Substitutions in a minibinder against TsaE

The target was the tRNA threonylcarbamoyladenosine biosynthesis protein TsaE from Criibacterium bergeronii.

Target sequence: MKIVLKNELETSDFGQQLANLVQIPSCIALVGEMGSGKTVLTRNFIKAIANQDDVASPTFNIVNEYNFDGKKIYHFDFYRLESENELYNVGFDEYITNKKAITIIEWADKFPDILPKEKIVIQFEKQNDLRILQITSSQKNSETFYSKLKELAYYTDL

Starting binder sequence: MPELSLDELIEALRDAKDHEERYQVLRQIKENNDAEEAARALYEAYQETDDPEEKEVYRTAIMYLYQFGDLSDAIRELIDLIDQ

Here is the predicted structure of the unmutated complex.
């Protein structure tokens, strides 16, 4: 499924709308070049769910955790990681199997083999000022997720 | 190194003292066993216990095999029934 975002404000708004569409548990894998909008989307997604004012990509702690309503958001950024072993050492597979959590991963394609079977993949592409999102879901009930995406103002056929 | 049987690994999973030991056992179950056979044995263990903590351990193990193992999509529906 393809979504076209005209500017950073639309990327921010989409991050907030996505927060209303995902189920718990979910894994969201973000893929795309630097400056494509992954962090902007992530920041607004987390703000919408956890009401956090200061959201930043993890630096020294491989993962940042946010709490909301007895559930968790796990924010990973694979950009600076050297190997999959760093993820195994912090128990990435434990984070993924938490039934009360949403996991969102920037630069997820750096270690594609570590990702779970069920996930939402968002591929970012820059075209001048536009951001084109290709969204693929391997989750149970992906049809419901796609139907809700089609109701958004950014949806484009093809 | 001695290779634990599936029954021995499920017992070790139940008796694990922390999350790190539990996930080390889970990785061994995944790596050394047929995923459907392991999932069926874990589901039997799930049905046989009345302890909510043990039930959660077995449920998490089946989900682990689904997400990271070669477990078929048909078994995903079983996980949903367990979660109800």
């Amino acid at each position: 499924m393809k979504i076209v975002l005209k500017n950073e404000l639309e990327t921010s708004d989409f991050g907030q709308q996505l927060a209303n569409l995902v189920q718990i548990p979910s894994c969201i894998a973000l893929v795309g070049e630097m400056g494509s909008g992954k962090t902007v989307l992530t920041r607004n997604f987390i703000k919408a769910i956890a009401n956090q004012d200061d959201v930043a990509s993890p630096t020294f702690n491989i993962v940042n955790e946010y709490n909301f309503d007895g559930k968790k958001i796990y924010h990973f950024d694979f950009y600076r990681l050297e190997s999959e072993n760093e993820l195994y050492n912090v128990g990435f597979d434990e984070y993924i199997t938490n039934k009360k959590a949403i996991t969102i991963i920037e630069w997820a394609d750096k270690f594609p083999d570590i990702l779970p079977k069920e996930k939402i993949v968002i591929q970012f592409e820059k075209q001048n000022d536009l951001r084109i999102l290709q969204i693929t879901s391997s989750q149970k009930n992906s049809e419901t997720f796609y139907s809700k995406l089609k109701e958004l103002a950014y949806y484009t056929d093809l | 190194m001695p290779e634990l049987s599936l029954d021995e690994l499920i017992e070790a999973l139940r008796d694990a003292k922390d999350h790190e030991e539990r996930y080390q056992v889970l990785r061994q179950i995944k790596e050394n066993n047929d995923a459907e056979e392991a999932a069926r044995a874990l589901y039997e263990a799930y049905q046989e216990t009345d302890d909510p903590e043990e039930k959660e351990v077995y449920r998490t193990a089946i989900m682990y095999l689904y997400q990271f193992g070669d477990l078929s999509d048909a078994i995903r529906e079983l996980i949903d029934l367990i979660d109800q």

All structures and binding outcomes here are computational predictions, not assay results.

Step 1. Were the binder to take on H19P, the predicted result would be a loss of binding. H19, in binder helix 2, had rested against target E94, and the proline variant could not be placed reliably on the target. Proline restricts the backbone, but without a dependable structure the cause remained open. The starting design stayed as the current lead.

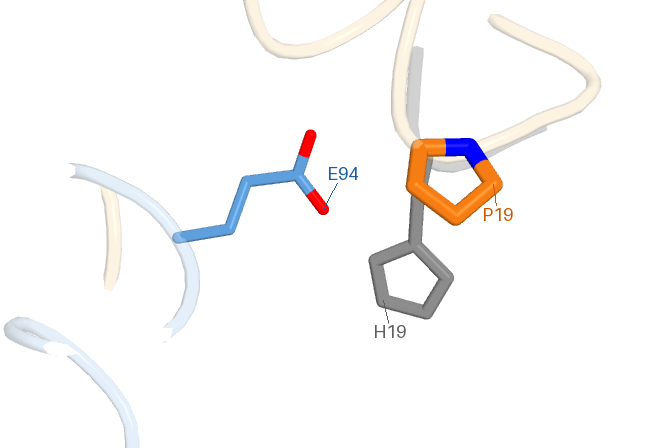
H19P near target E94, with the variant laid onto the earlier design's pose; in close-ups the old side chain is gray, the new one orange and target residues blue. Throughout, dashed lines are the polar contacts of just the one model drawn; the discussion ignores those that don't recur across predictions.

Step 2. Under L26K, the modelled interface became stronger. The leucine, in helix 2, had made no lasting contact, whereas lysine formed salt bridges with target D93 and E94. A long, positive side chain probably suited this acidic patch. Elsewhere, binder G69 and D70 engaged target K117, while Y66 and L71 lost contacts with it. L26K was carried forward.

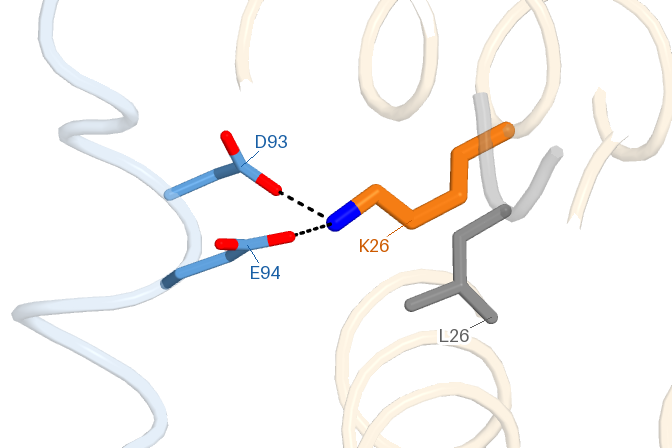
L26K with target D93 and E94.

Step 3. For Q67E, the direction of predicted binding was steeply downward. Q67, in helix 4, had lain against target P116 and E118, hydrogen-bonding to both the side chain and backbone of E118, while its own backbone paired with that of K117. The variant had no reliable binding position. Glutamate lacks the amide's hydrogen-bond donor and would probably repel E118. It was discarded.

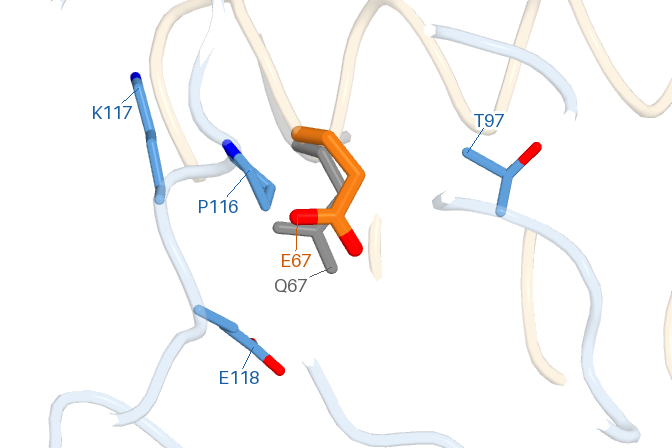
Q67E with target T97, P116, K117 and E118.

Step 4. E20D left the design a weaker binder in the prediction. E20, in helix 2, had sat against target N89, while aspartate only grazed Y88 and N89. Since the charge was unchanged, the shorter reach was the likely cause. E20 was retained.

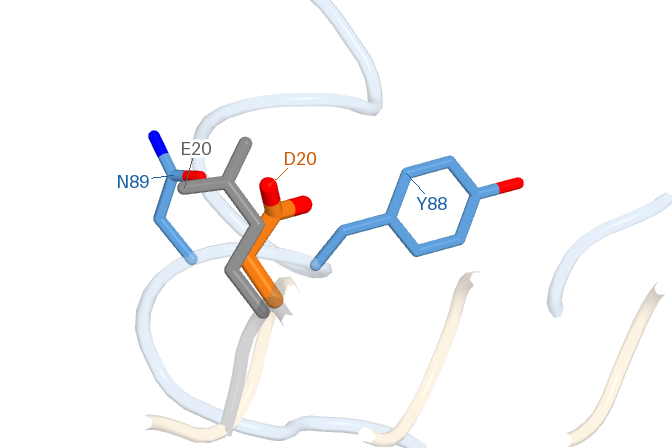
E20D with target Y88 and N89.

Step 5. Y23F, applied to this binder, yielded predicted binding about equal to that of the current lead. Both rings lay against target Y88 from helix 2, suggesting that the hydroxyl added little in this design. The tyrosine stayed.

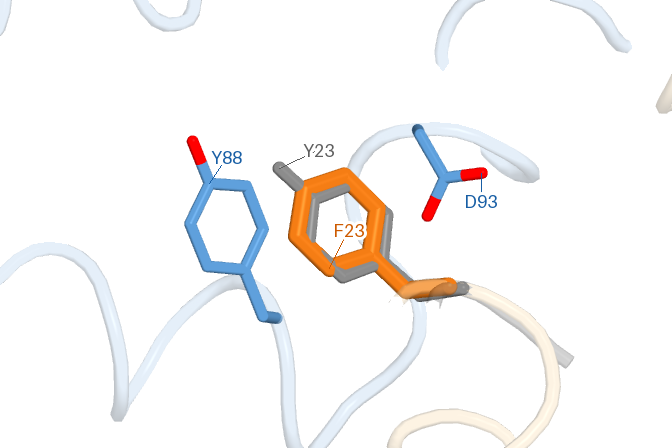
Y23F with target Y88 and D93.

Step 6. The F68M variant was compared with the current lead, and its computed binding was roughly equivalent. F68, in helix 4, had nestled against target I96, I114, L115 and P116. Methionine only brushed these and nearby residues, so close hydrophobic packing here apparently counted for little. It was not adopted.

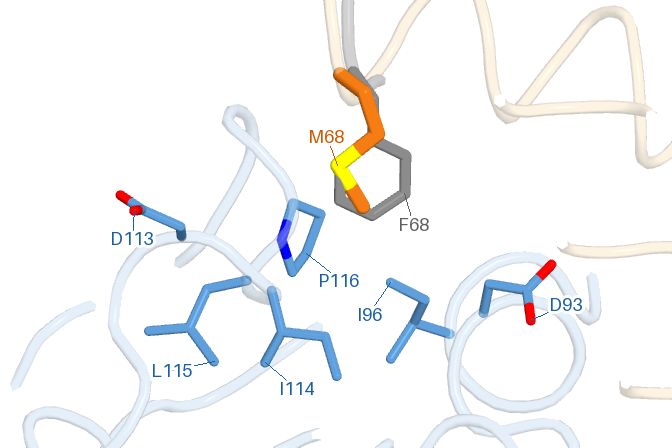
F68M with target D93, I96 and D113 to P116.

Step 7. Were the binder to take on Q67A, a loss of binding would be expected. Alanine kept the backbone hydrogen bond to target K117 but gave up the packing against P116 and E118 and the hydrogen bonds to E118. Binder H19 and R59 also lost hydrogen bonds, although M63 and D80 reached target K99. Backbone pairing alone seemed insufficient, and Q67 stayed.

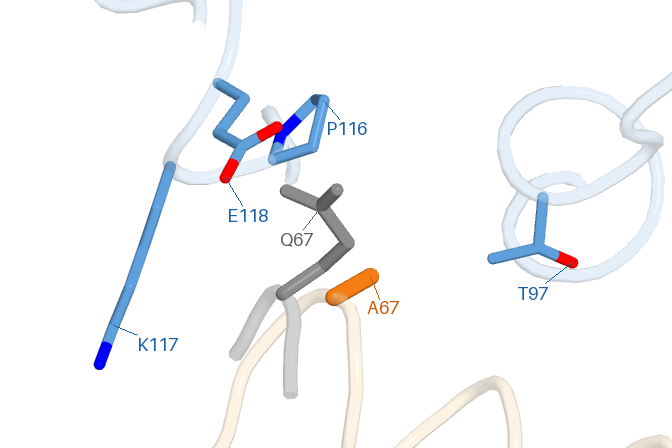
Q67A with target T97, P116, K117 and E118.

Step 8. Under Q67S, the predicted interface became much weaker. The variant found no dependable position on the target. Serine can hydrogen-bond, but was probably too short to reproduce glutamine's contacts with target P116 and E118. The current lead was unchanged.

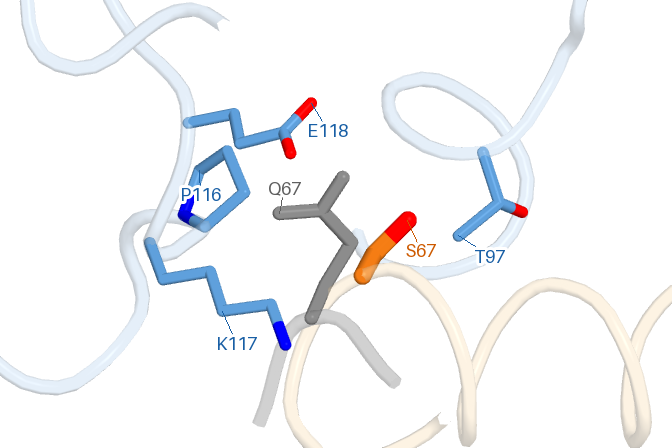
Q67S with target T97, P116, K117 and E118.

Step 9. For F68H, the direction of predicted binding was upward. Of phenylalanine's contacts with target I96, I114, L115 and P116, histidine kept only I114. Binder Y23 regained contact with target D93, and R59 no longer lay near the like-charged target K99, but D70 lost its salt bridge to K117. The contacts did not clearly explain the gain; a more polar ring may have suited a site bordered by acidic residues. F68H joined L26K in the current lead.

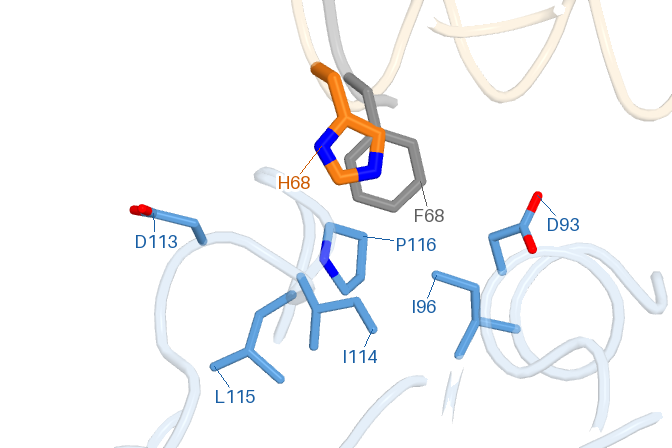
F68H with target D93, I96 and D113 to P116.

Step 10. Q67A, now tried alongside H68, left the design a far weaker binder in the prediction. In the current lead, Q67 hydrogen-bonded to the backbones of target K117 and E118 and to the E118 side chain. With alanine, no trustworthy complex emerged. The binder may have relied more on Q67 once position 68 packed less extensively. Glutamine was kept.

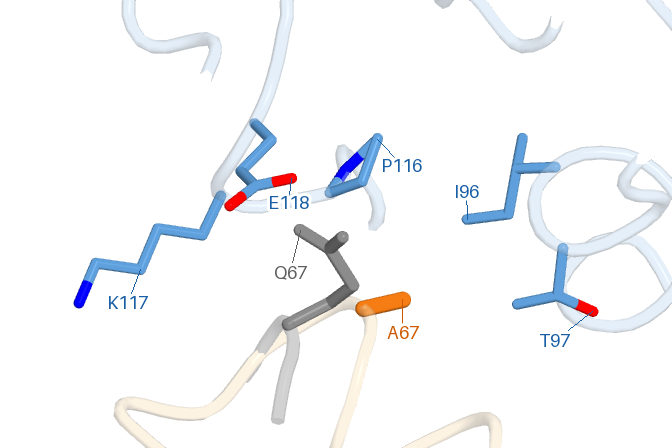
Q67A with target I96, T97, P116, K117 and E118.

Step 11. H68Y, applied to this binder, yielded about the same computed binding as the current lead. Histidine had touched only target I114, whereas tyrosine lay against D93, I114, L115 and P116 and hydrogen-bonded to the I114 backbone. Binder Y23 lost its contact with D93. Broader contact thus brought no clear benefit, and H68 stayed.

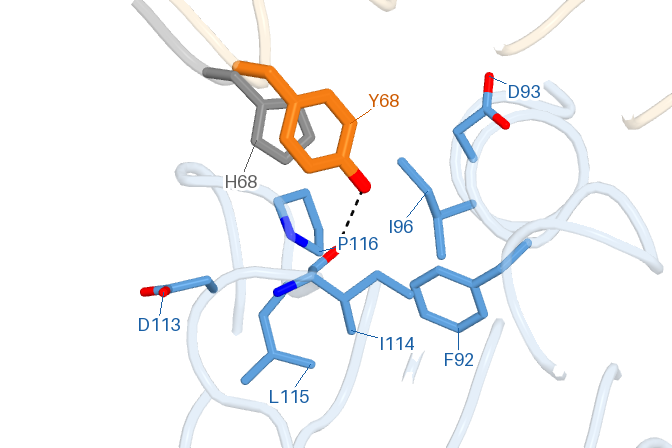
H68Y with target F92, D93, I96 and D113 to P116.

Step 12. The H19P variant was compared with a current lead that now held K26 and H68, and its predicted binding was better. Proline kept histidine's contacts with target V90 and G91 and gave up a hydrogen bond to E94, while binder E20 gained contact with N89. Proline is often tolerated near the start of a helix, and its compact ring may have fitted this surface. The contrast with step 1 suggested that the benefit depended on the intervening substitutions. H19P was carried forward.

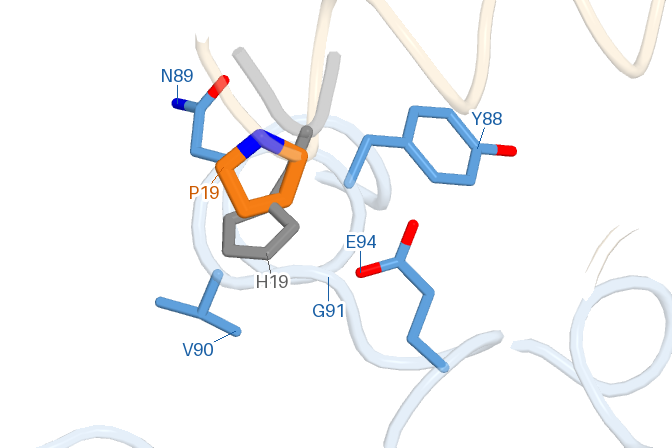
H19P with target Y88 to G91 and E94.

Step 13. Were the binder to take on E20V, the predicted result would be a large loss of binding. Glutamate had touched target Y88 and N89, but valine reached only N89. Binder P19 also lost contact with target V90, and H68 with I114. As with aspartate, a shorter side chain probably fitted less well, and valine's branching may also have disturbed the helix. E20 stayed.

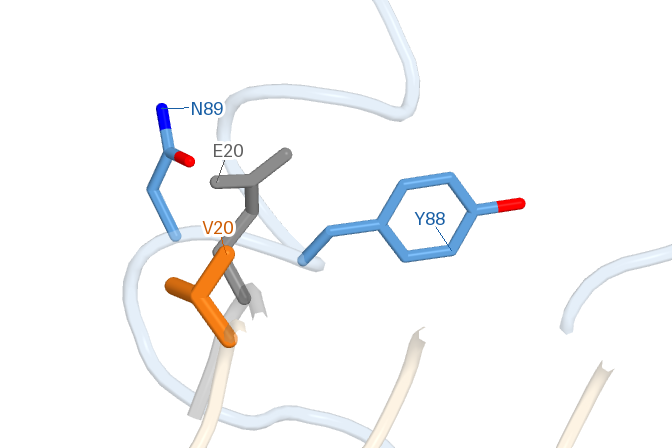
E20V with target Y88 and N89.

Step 14. Under L71Q, the modelled interface became much weaker. L71, in the loop after helix 4, had lain against target K117 and E118; glutamine touched only K117. Binder H68 lost contact with target I114, and new salt bridges from binder R76 to E118 and binder D80 to K140 did not compensate. Leucine probably fitted the nonpolar stems of K117 and E118 better, and it was retained.

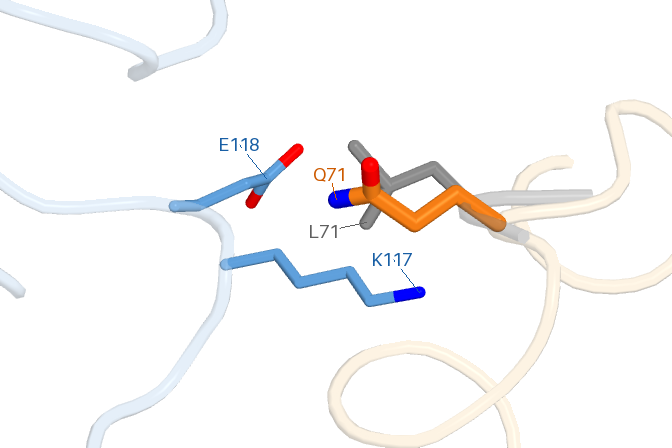
L71Q with target K117 and E118.

Step 15. For Y64F and H68Y together, the direction of predicted binding was upward. In helix 4, F64 lay against target D93, as Y64 had. Y68 extended histidine's contact with target I114 to D93 and I96 and hydrogen-bonded to the I114 backbone, while binder D70 recovered its salt bridge with K117. H68Y alone had made little difference before P19 was present, and Y64F was never tried alone, so neither could take the credit. Both were kept.

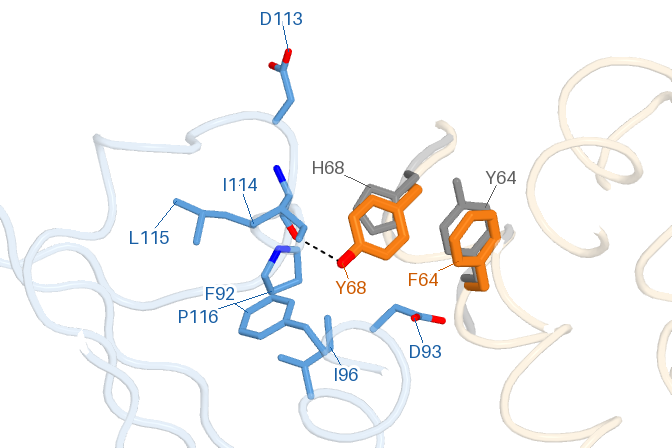
Y64F and H68Y with target F92, D93, I96 and D113 to P116.

The design from step 15 was the best overall. It differed from the start by H19P, L26K, Y64F and F68Y, and was predicted to bind far better, with a confidently modelled interface.

Final binder sequence: MPELSLDELIEALRDAKDPEERYQVKRQIKENNDAEEAARALYEAYQETDDPEEKEVYRTAIMFLYQYGDLSDAIRELIDLIDQ

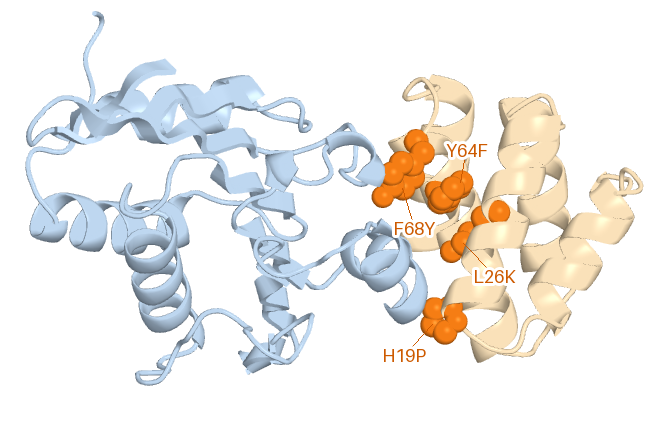
The final complex, with the target pale blue, the binder pale orange and side chains that differ from the start as orange spheres.

The predictions favored a binder that held two regions of TsaE. At the target loop from P116 to E118, they favored glutamine at binder position 67, long enough to pack and able to donate hydrogen bonds, and a nonpolar leucine at 71. Binder Y66, G69 and D70 added contacts with the same loop. Position 68, beside target I114, did best with a ring bearing a polar group, either histidine or tyrosine.

Along the target stretch from Y88 to E94, the predictions favored lysine at binder position 26, facing the acidic D93 and E94, and a full-length glutamate at 20, against N89. Either tyrosine or phenylalanine served at 23, against Y88, and the final design had phenylalanine at 64, against D93. Proline at 19 helped only in the design already carrying K26 and H68. The changes to avoid were a short or acidic side chain at 67, a shorter one at 20, and polar glutamine in place of leucine at 71.